The target is a stress-response A/B barrel domain-containing protein from Hydnomerulius pinastri MD-312.

Target sequence: MASPTHALPPIIAMPIHHTVLLKLKQGVSLADIEKVKSSLFSLPSKIPAFTSAKAGKTIPHALDHGFDTGVIFEFKDEDALMNGYMPHKAHTDYAEETAQYIEGQSCIQPTST

Starting minibinder: NRLKLAMMEAKFYIMMLKRAAKSGKADAASAMENFYRQIERTMDELPPELQEAVRKVIEAIKKGDEESFDKAFEALKELMRRVARRAR

Predicted structure:
Amino acid sequence: MASPTHALPPIIAMPIHHTVLLKLKQGVSLADIEKVKSSLFSLPSKIPAFTSAKAGKTIPHALDHGFDTGVIFEFKDEDALMNGYMPHKAHTDYAEETAQYIEGQSCIQPTST
Amino acid sequence: NRLKLAMMEAKFYIMMLKRAAKSGKADAASAMENFYRQIERTMDELPPELQEAVRKVIEAIKKGDEESFDKAFEALKELMRRVARRAR
Repeated sequence: MASPTHALPPIIAMPIHHTVLLKLKQGVSLADIEKVKSSLFSLPSKIPAFTSAKAGKTIPHALDHGFDTGVIFEFKDEDALMNGYMPHKAHTDYAEETAQYIEGQSCIQPTST
Repeated sequence: NRLKLAMMEAKFYIMMLKRAAKSGKADAASAMENFYRQIERTMDELPPELQEAVRKVIEAIKKGDEESFDKAFEALKELMRRVARRAR
């Protein structure tokens, strides 16, 4: 009789794929490039809200419009992204420490619609 | 909800822009350029009244007027709460 909680369709609880593509400034030293990438790639281990993360130096051709690095950060829902990730100290520290090295950034956040 | 995410993202980058403007660091200008670009990216997702409120906050940051910033930012946050209530 009672519909179990597992009856909710997966499409109602949409994971958020926070996709970030970075283009670093010309002339940034190898050490600073490594610092940016290391800092970005370390966020999943510092922030509990993550459910998964994928990162790569070389992005498939569709993403190779001058961008050097890409990540796909996954969160279980909007709350995890908005309240678990965005305001987290590790994220704000990363943003502050690395913004000077970034020439361009593209962000895509798929939604249910 | 795309609107809720855009509002949170705009608020985040506004705070980062404000911090960079106050920092006095040699790299502050290029960091500010990045944060400003991120705010502009989110603006298209915001309704016009929020866009207008964001512009007022940015103007206050440019002037370096702390009181104007505090007032504009509180007004923005209050408007965001109102808009969020409509989105449930």

All structures and binding changes here are computational predictions, not laboratory measurements.

What happens when the binder carries two mutations, arginine 2 to glutamine and arginine 41 to glutamate?

Predicted affinity falls sharply, so the starting design remains the parent, the best design so far and the basis of the next mutant. Arg2 has no steady target contact, and Arg41 only grazes the target's Cys107. The mutant cannot be placed reliably, which those sparse contacts do not explain.

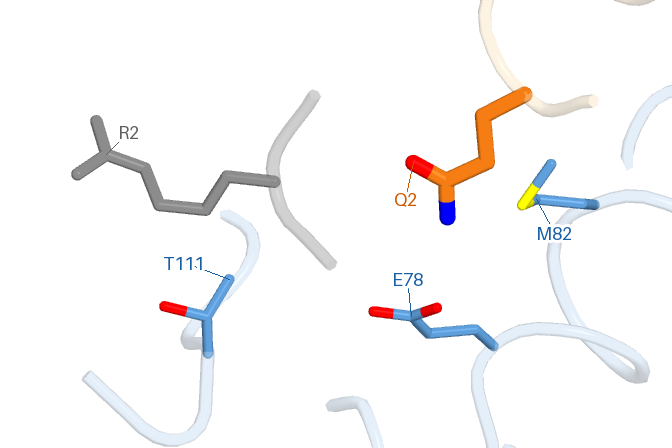
Arginine 2 (gray) to glutamine (orange), overlaid on the parent's pose, with target Glu78, Met82 and Thr111 (blue). Each close-up shows one of several predicted models, with close polar atoms joined by dashes; the text follows the consensus of the predictions, so the two can differ.

How does the binder respond to changing lysine 4 to isoleucine?

It ranks far worse. Lys4, in the first helix, lies against the target's Met82, while the mutant has no dependable pose. This position may need a long, flexible or positive side chain.

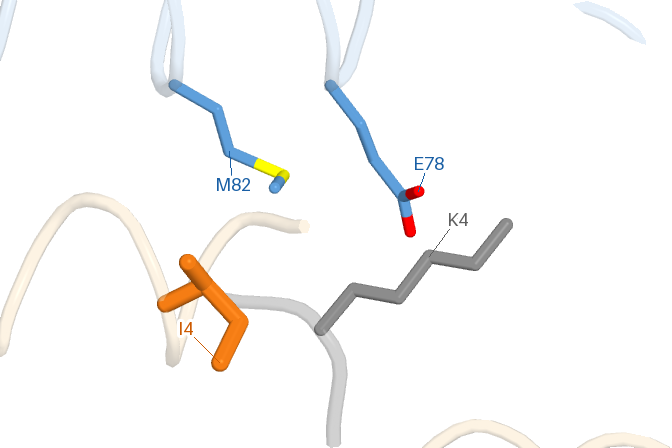
Lysine 4 to isoleucine, overlaid on the parent's pose, with target Glu78 and Met82.

What does changing leucine 5 to methionine do?

It is predicted to improve binding, and this mutant becomes the parent. Leu5 contacts only the target's Met82, whereas Met5 also reaches Glu78, Leu81 and Gln109. The longer, unbranched chain probably fits this partly hydrophobic patch more fully.

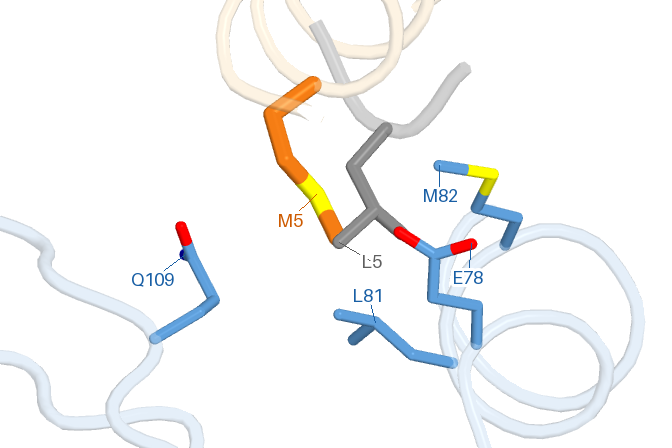
Leucine 5 to methionine, with target Glu78, Leu81, Met82 and Gln109.

In the second helix, what follows from changing phenylalanine 35 to tyrosine?

The mutant underperforms in silico. Phe35 rests on the target's Ala95 and Ala99. Tyr35 keeps the Ala99 contact and hydrogen-bonds to the Ala95 backbone, but the binder's Phe12, Ser30 and Asn34 each lose a packing contact. Accommodating the hydroxyl may cost more than its bond returns.

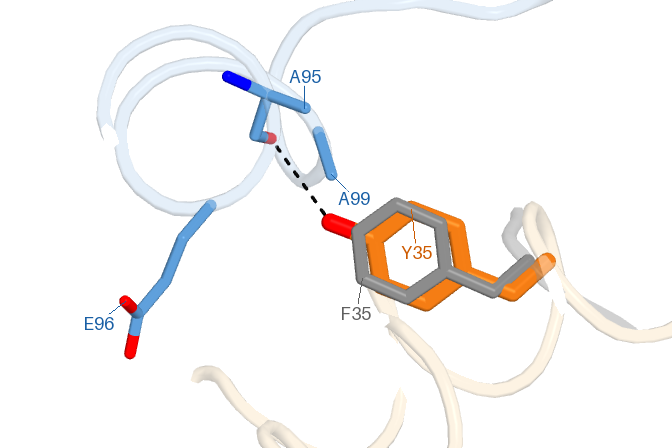
Phenylalanine 35 to tyrosine, with target Ala95, Glu96 and Ala99.

How do methionine 5 to leucine and methionine 16 to leucine fare together?

Predicted affinity falls. Leu5 retreats to the target's Met82 alone. Met16 spans the target's Thr92, Ala95 and Glu96, but Leu16 keeps only Glu96. Undoing the earlier gain at position 5 could account for the decline, so the effect of Leu16 is uncertain.

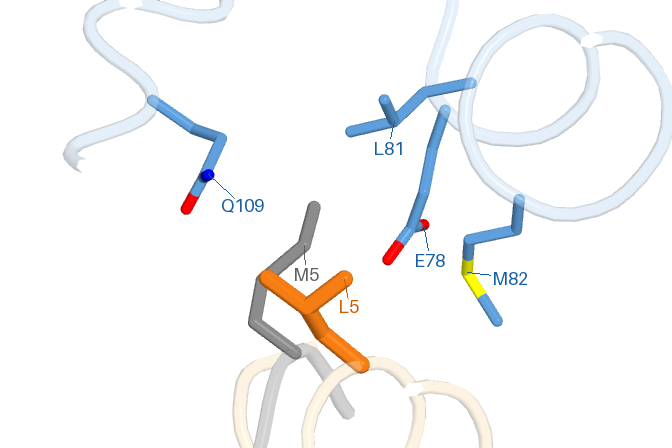
Methionine 5 to leucine, with target Glu78, Leu81, Met82 and Gln109.

What comes of combining methionine 8 to tyrosine, alanine 20 to isoleucine and lysine 25 to arginine?

This mutant outperforms the parent in silico and replaces it. Met8 sits against the target's Met82 and Met86; Tyr8 keeps Met82 and trades Met86 for packing and a hydrogen bond with Asn83. Ile20 brushes the target's Glu96 and Ala99, where alanine has no steady contact. In the binder's loop, Arg25 turns lysine's faint touch on target Glu96 into a hydrogen bond to its backbone. The new bonds plausibly help, though no mutation can be credited alone.

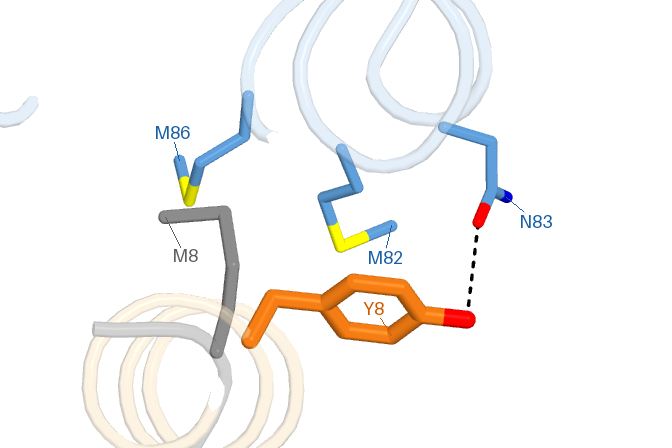
Methionine 8 to tyrosine, with target Met82, Asn83 and Met86.

What if the binder's loop changes again, from arginine 25 to aspartate?

The mutation is predicted to be very harmful. The hydrogen bond to the target's Glu96 backbone disappears, and Asp25 finds no lasting partner. Aspartate's short side chain cannot donate that bond, and its charge may be repelled by the glutamate.

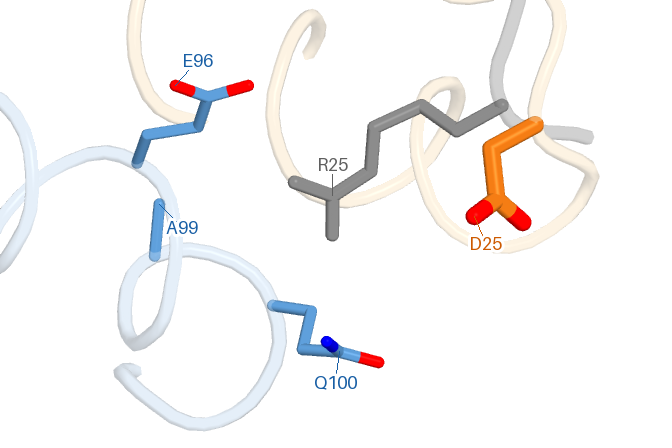
Arginine 25 to aspartate, with target Glu96, Ala99 and Gln100.

At the binder's N-terminus, what is the effect of asparagine 1 to leucine?

The design ranks worse. Asn1 hydrogen-bonds through its backbone to the target's Glu78, whereas Leu1 simply leans on that residue. Binder Lys4 gains a salt bridge to Glu78, but Tyr8 loses its bond to target Asn83. Since leucine has the same backbone, a shift in seating may be responsible.

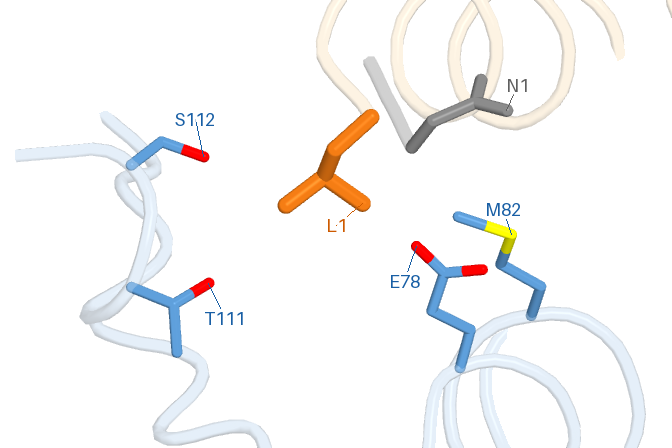
Asparagine 1 to leucine, with target Glu78, Met82, Thr111 and Ser112.

How does a mutant with arginine 19 to leucine and asparagine 34 to valine compare?

Its predicted affinity drops steeply, and no convincing complex emerges. In the parent, Arg19 hydrogen-bonds to the target's Thr92 and forms salt bridges with Asp93 and Glu96, while Asn34 only skims the target from Ile102 to Gln105. Leucine can make none of arginine's polar links, so it is the likelier cause, although the two mutations are not separated.

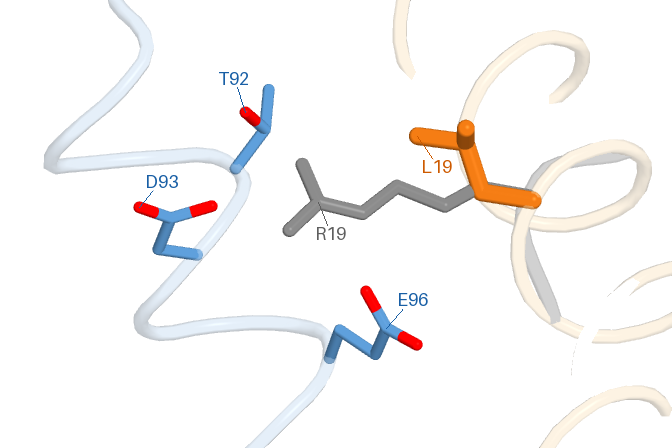
Arginine 19 to leucine, overlaid on the parent's pose, with target Thr92, Asp93 and Glu96.

What results from aspartate 27 to glutamate, alanine 31 to serine and arginine 37 to asparagine?

Together they are predicted to impair binding severely. Glu27 meets the target's Gln100 more closely than aspartate does, but Ser31 loosens alanine's contact with target Ala99, and Asn37 loses arginine's hydrogen bond to the target's Glu103 backbone. Added polarity at 31 and lost reach at 37 could both contribute.

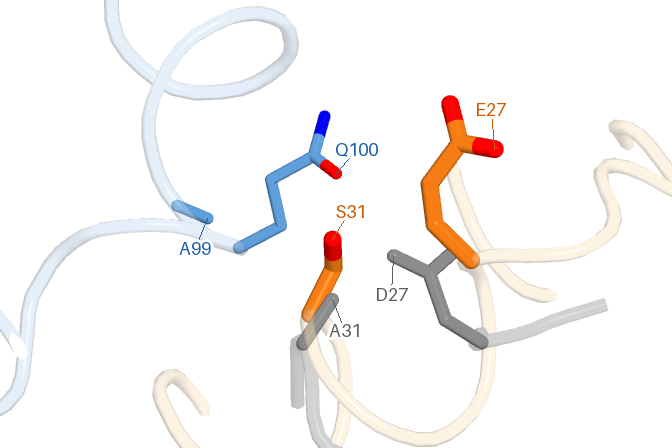
Alanine 31 to serine and aspartate 27 to glutamate, with target Ala99 and Gln100.

Where do glutamate 9 to glutamine and phenylalanine 12 to leucine leave the design?

It ranks far below the parent. Glu9 lies against the target's Met86, and Phe12 covers Met86, His91 and Thr92. Both replacements make only glancing contacts, and Leu12 misses His91 altogether. Leucine probably cannot fill the space of the aromatic ring, though Gln9 may share the blame.

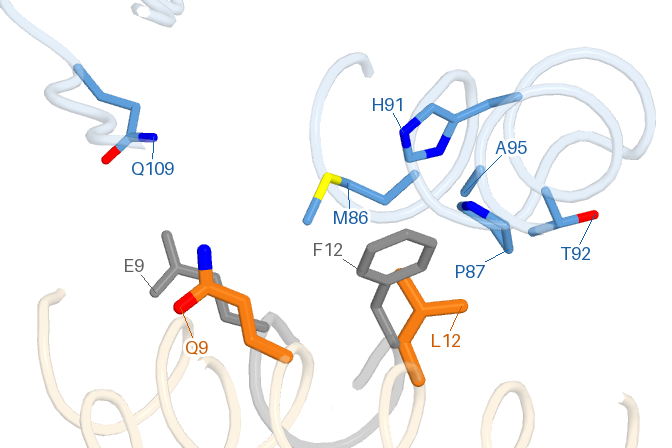
Phenylalanine 12 to leucine and glutamate 9 to glutamine, with target residues including Met86, His91 and Thr92.

What happens with asparagine 1 to glutamate plus methionine 16 to glutamate?

The mutant underperforms badly in silico, and its placement is unresolved. In the parent, Asn1 bonds to the target's Glu78, and Met16 lies across Thr92, Ala95 and Glu96. Each mutation would put a negative charge near a target glutamate, so repulsion is plausible at either site.

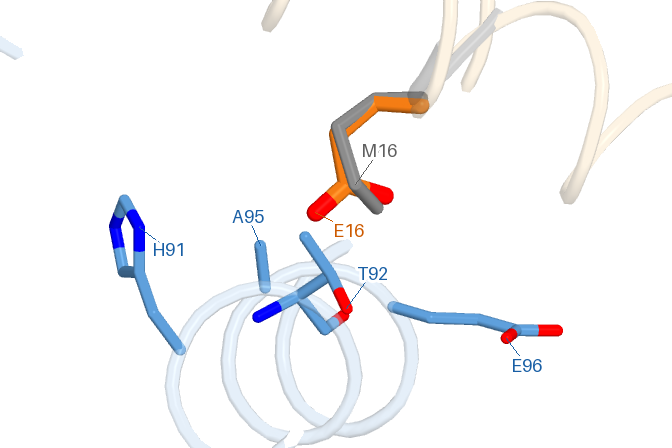
Methionine 16 to glutamate, overlaid on the parent's pose, with target His91, Thr92, Ala95 and Glu96.

How does phenylalanine 12 to lysine fare on its own?

Predicted affinity plunges, leaving no trustworthy pose. A flexible, charged chain replaces the ring that covers the target's Met86, His91 and Thr92. This mutant isolates position 12 and suggests that it needs a broad nonpolar surface.

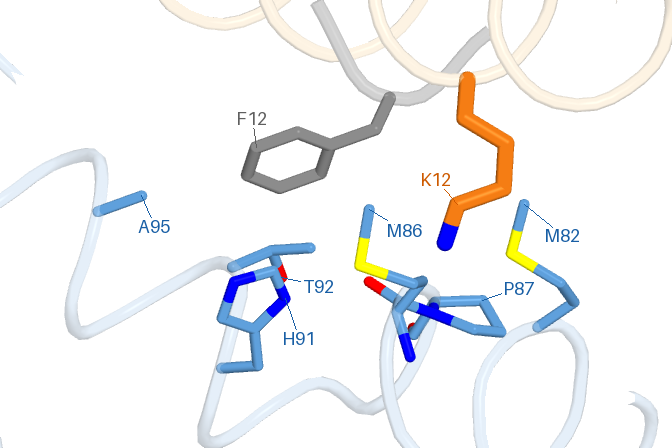
Phenylalanine 12 to lysine, with target residues including Met86, His91 and Thr92.

What is the joint effect of methionine 5 to leucine, tyrosine 8 to methionine and arginine 25 to lysine?

These reversions are predicted to be strongly harmful. Position 5 exchanges the target's Leu81 and Met82 for Gln109, position 8 gives up target Asn83 for Met86, and binder Lys25 lacks the bond to the target's Glu96 backbone. This supports the earlier gains as a group without ranking them.

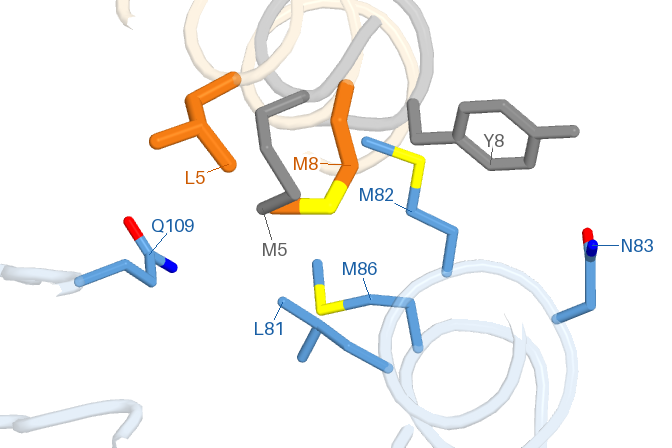
Tyrosine 8 to methionine and methionine 5 to leucine, with target Leu81, Met82, Asn83, Met86 and Gln109.

What does methionine 16 to glycine do?

The mutant ranks worse. Packing across the target's Thr92, Ala95 and Glu96 dwindles to a faint touch on Glu96, and glycine may also destabilize the helix. Contacts elsewhere are both lost and gained; binder Phe12 picks up target Ala95, perhaps softening the loss.

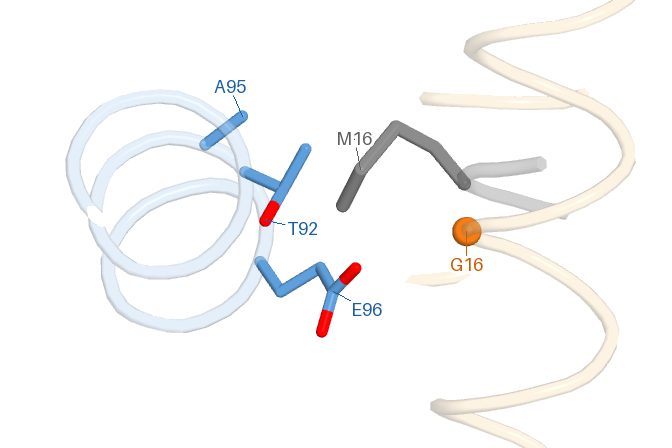
Methionine 16 to glycine, with target Thr92, Ala95 and Glu96.

How does the binder take methionine 5 to valine with asparagine 34 to glutamine?

The pair is predicted to impair binding. Gln34 improves on asparagine's light contacts, hydrogen-bonding to the target's Ala99 backbone and resting against Ile102. Val5, however, loses the target's Leu81 and Met82 and only grazes Gln109. That lost hydrophobic packing may outweigh any gain at 34, though neither mutation is tested alone.

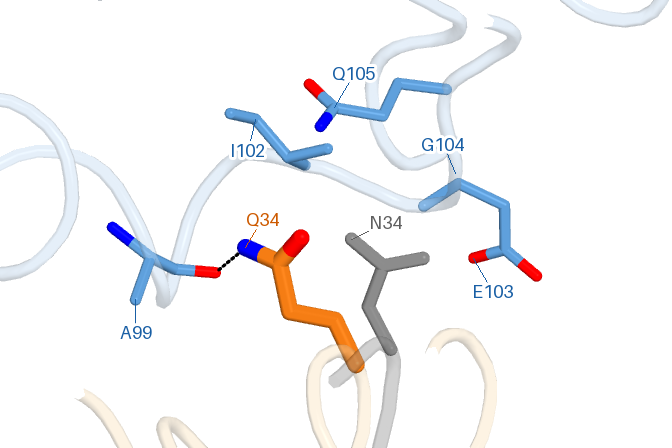
Asparagine 34 to glutamine, with target Ala99 and Ile102 through Gln105.

What is the result of pairing arginine 2 to methionine with arginine 19 to alanine?

The mutant ranks far worse and settles into a different pose. Arg2 only brushes the target's Thr111, and Met2 has no lasting contact. Ala19 gives up arginine's hydrogen bond to target Thr92 and its salt bridges with Asp93 and Glu96, lying against target Pro87 instead. This again suggests that Arg19 anchors the binder, although position 2 may also matter.

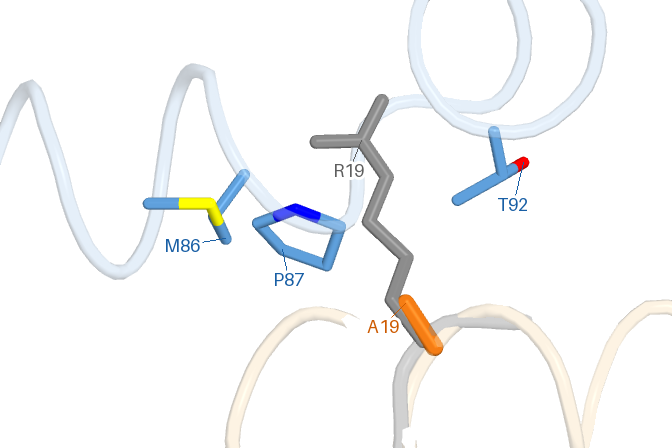
Arginine 19 to alanine, with the parent overlaid on the mutant's pose beside target Met86, Pro87 and Thr92.

What follows from lysine 4 to arginine together with methionine 15 to threonine?

Predicted affinity rises, and both mutations are kept. Arg4 lies against the target's Met82 as lysine does, and neither residue at 15 makes steady target contact. Binder Met5 regains target Gln109, but the contacts otherwise say little about why the pair helps or which mutation matters.

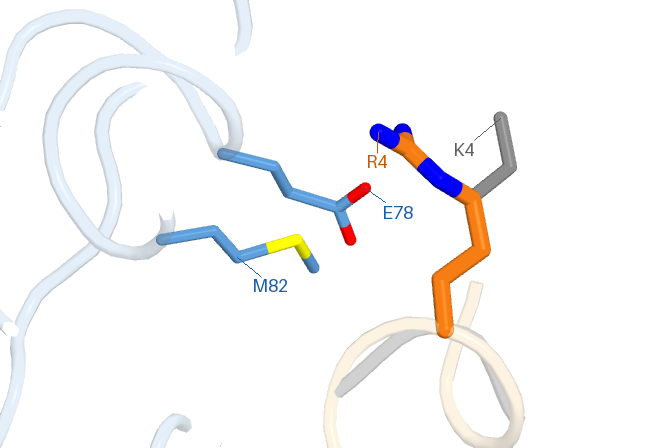
Lysine 4 to arginine, with target Glu78 and Met82.

This last mutant is the best overall, ranking far above the starting design with a confidently predicted interface. Its retained mutations give it Arg4, Met5, Tyr8, Thr15, Ile20 and Arg25.

Final minibinder: NRLRMAMYEAKFYITMLKRIAKSGRADAASAMENFYRQIERTMDELPPELQEAVRKVIEAIKKGDEESFDKAFEALKELMRRVARRAR

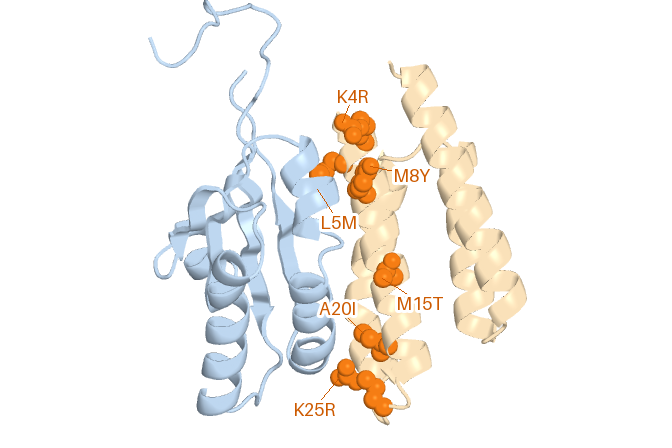
The whole final complex, with the target in pale blue, the binder in pale orange and the side chains that differ from the start as orange spheres.

Against this target, the predictions favor a largely nonpolar strip along the binder's first helix. It consists of a long, unbranched Met5 against target Leu81 and Met82, Tyr8 bonding to target Asn83, an aromatic Phe12 over target Met86, His91 and Thr92, and Met16 across target Thr92, Ala95 and Glu96. In the second helix, nonpolar Ala31 and Phe35 cover target Ala99.

Around that strip, they favor long, positive side chains: Arg4 beside target Met82, Arg19 pairing with target Asp93 and Glu96, and Arg25 and Arg37 reaching the target's backbone at Glu96 and Glu103. They disfavor negative charge near target Glu96, shorter or branched residues at 5 and 16, a hydroxyl on the ring at 35, branched hydrophobic residues at 1 and 4, and losing either the ring at 12 or the arginine at 19.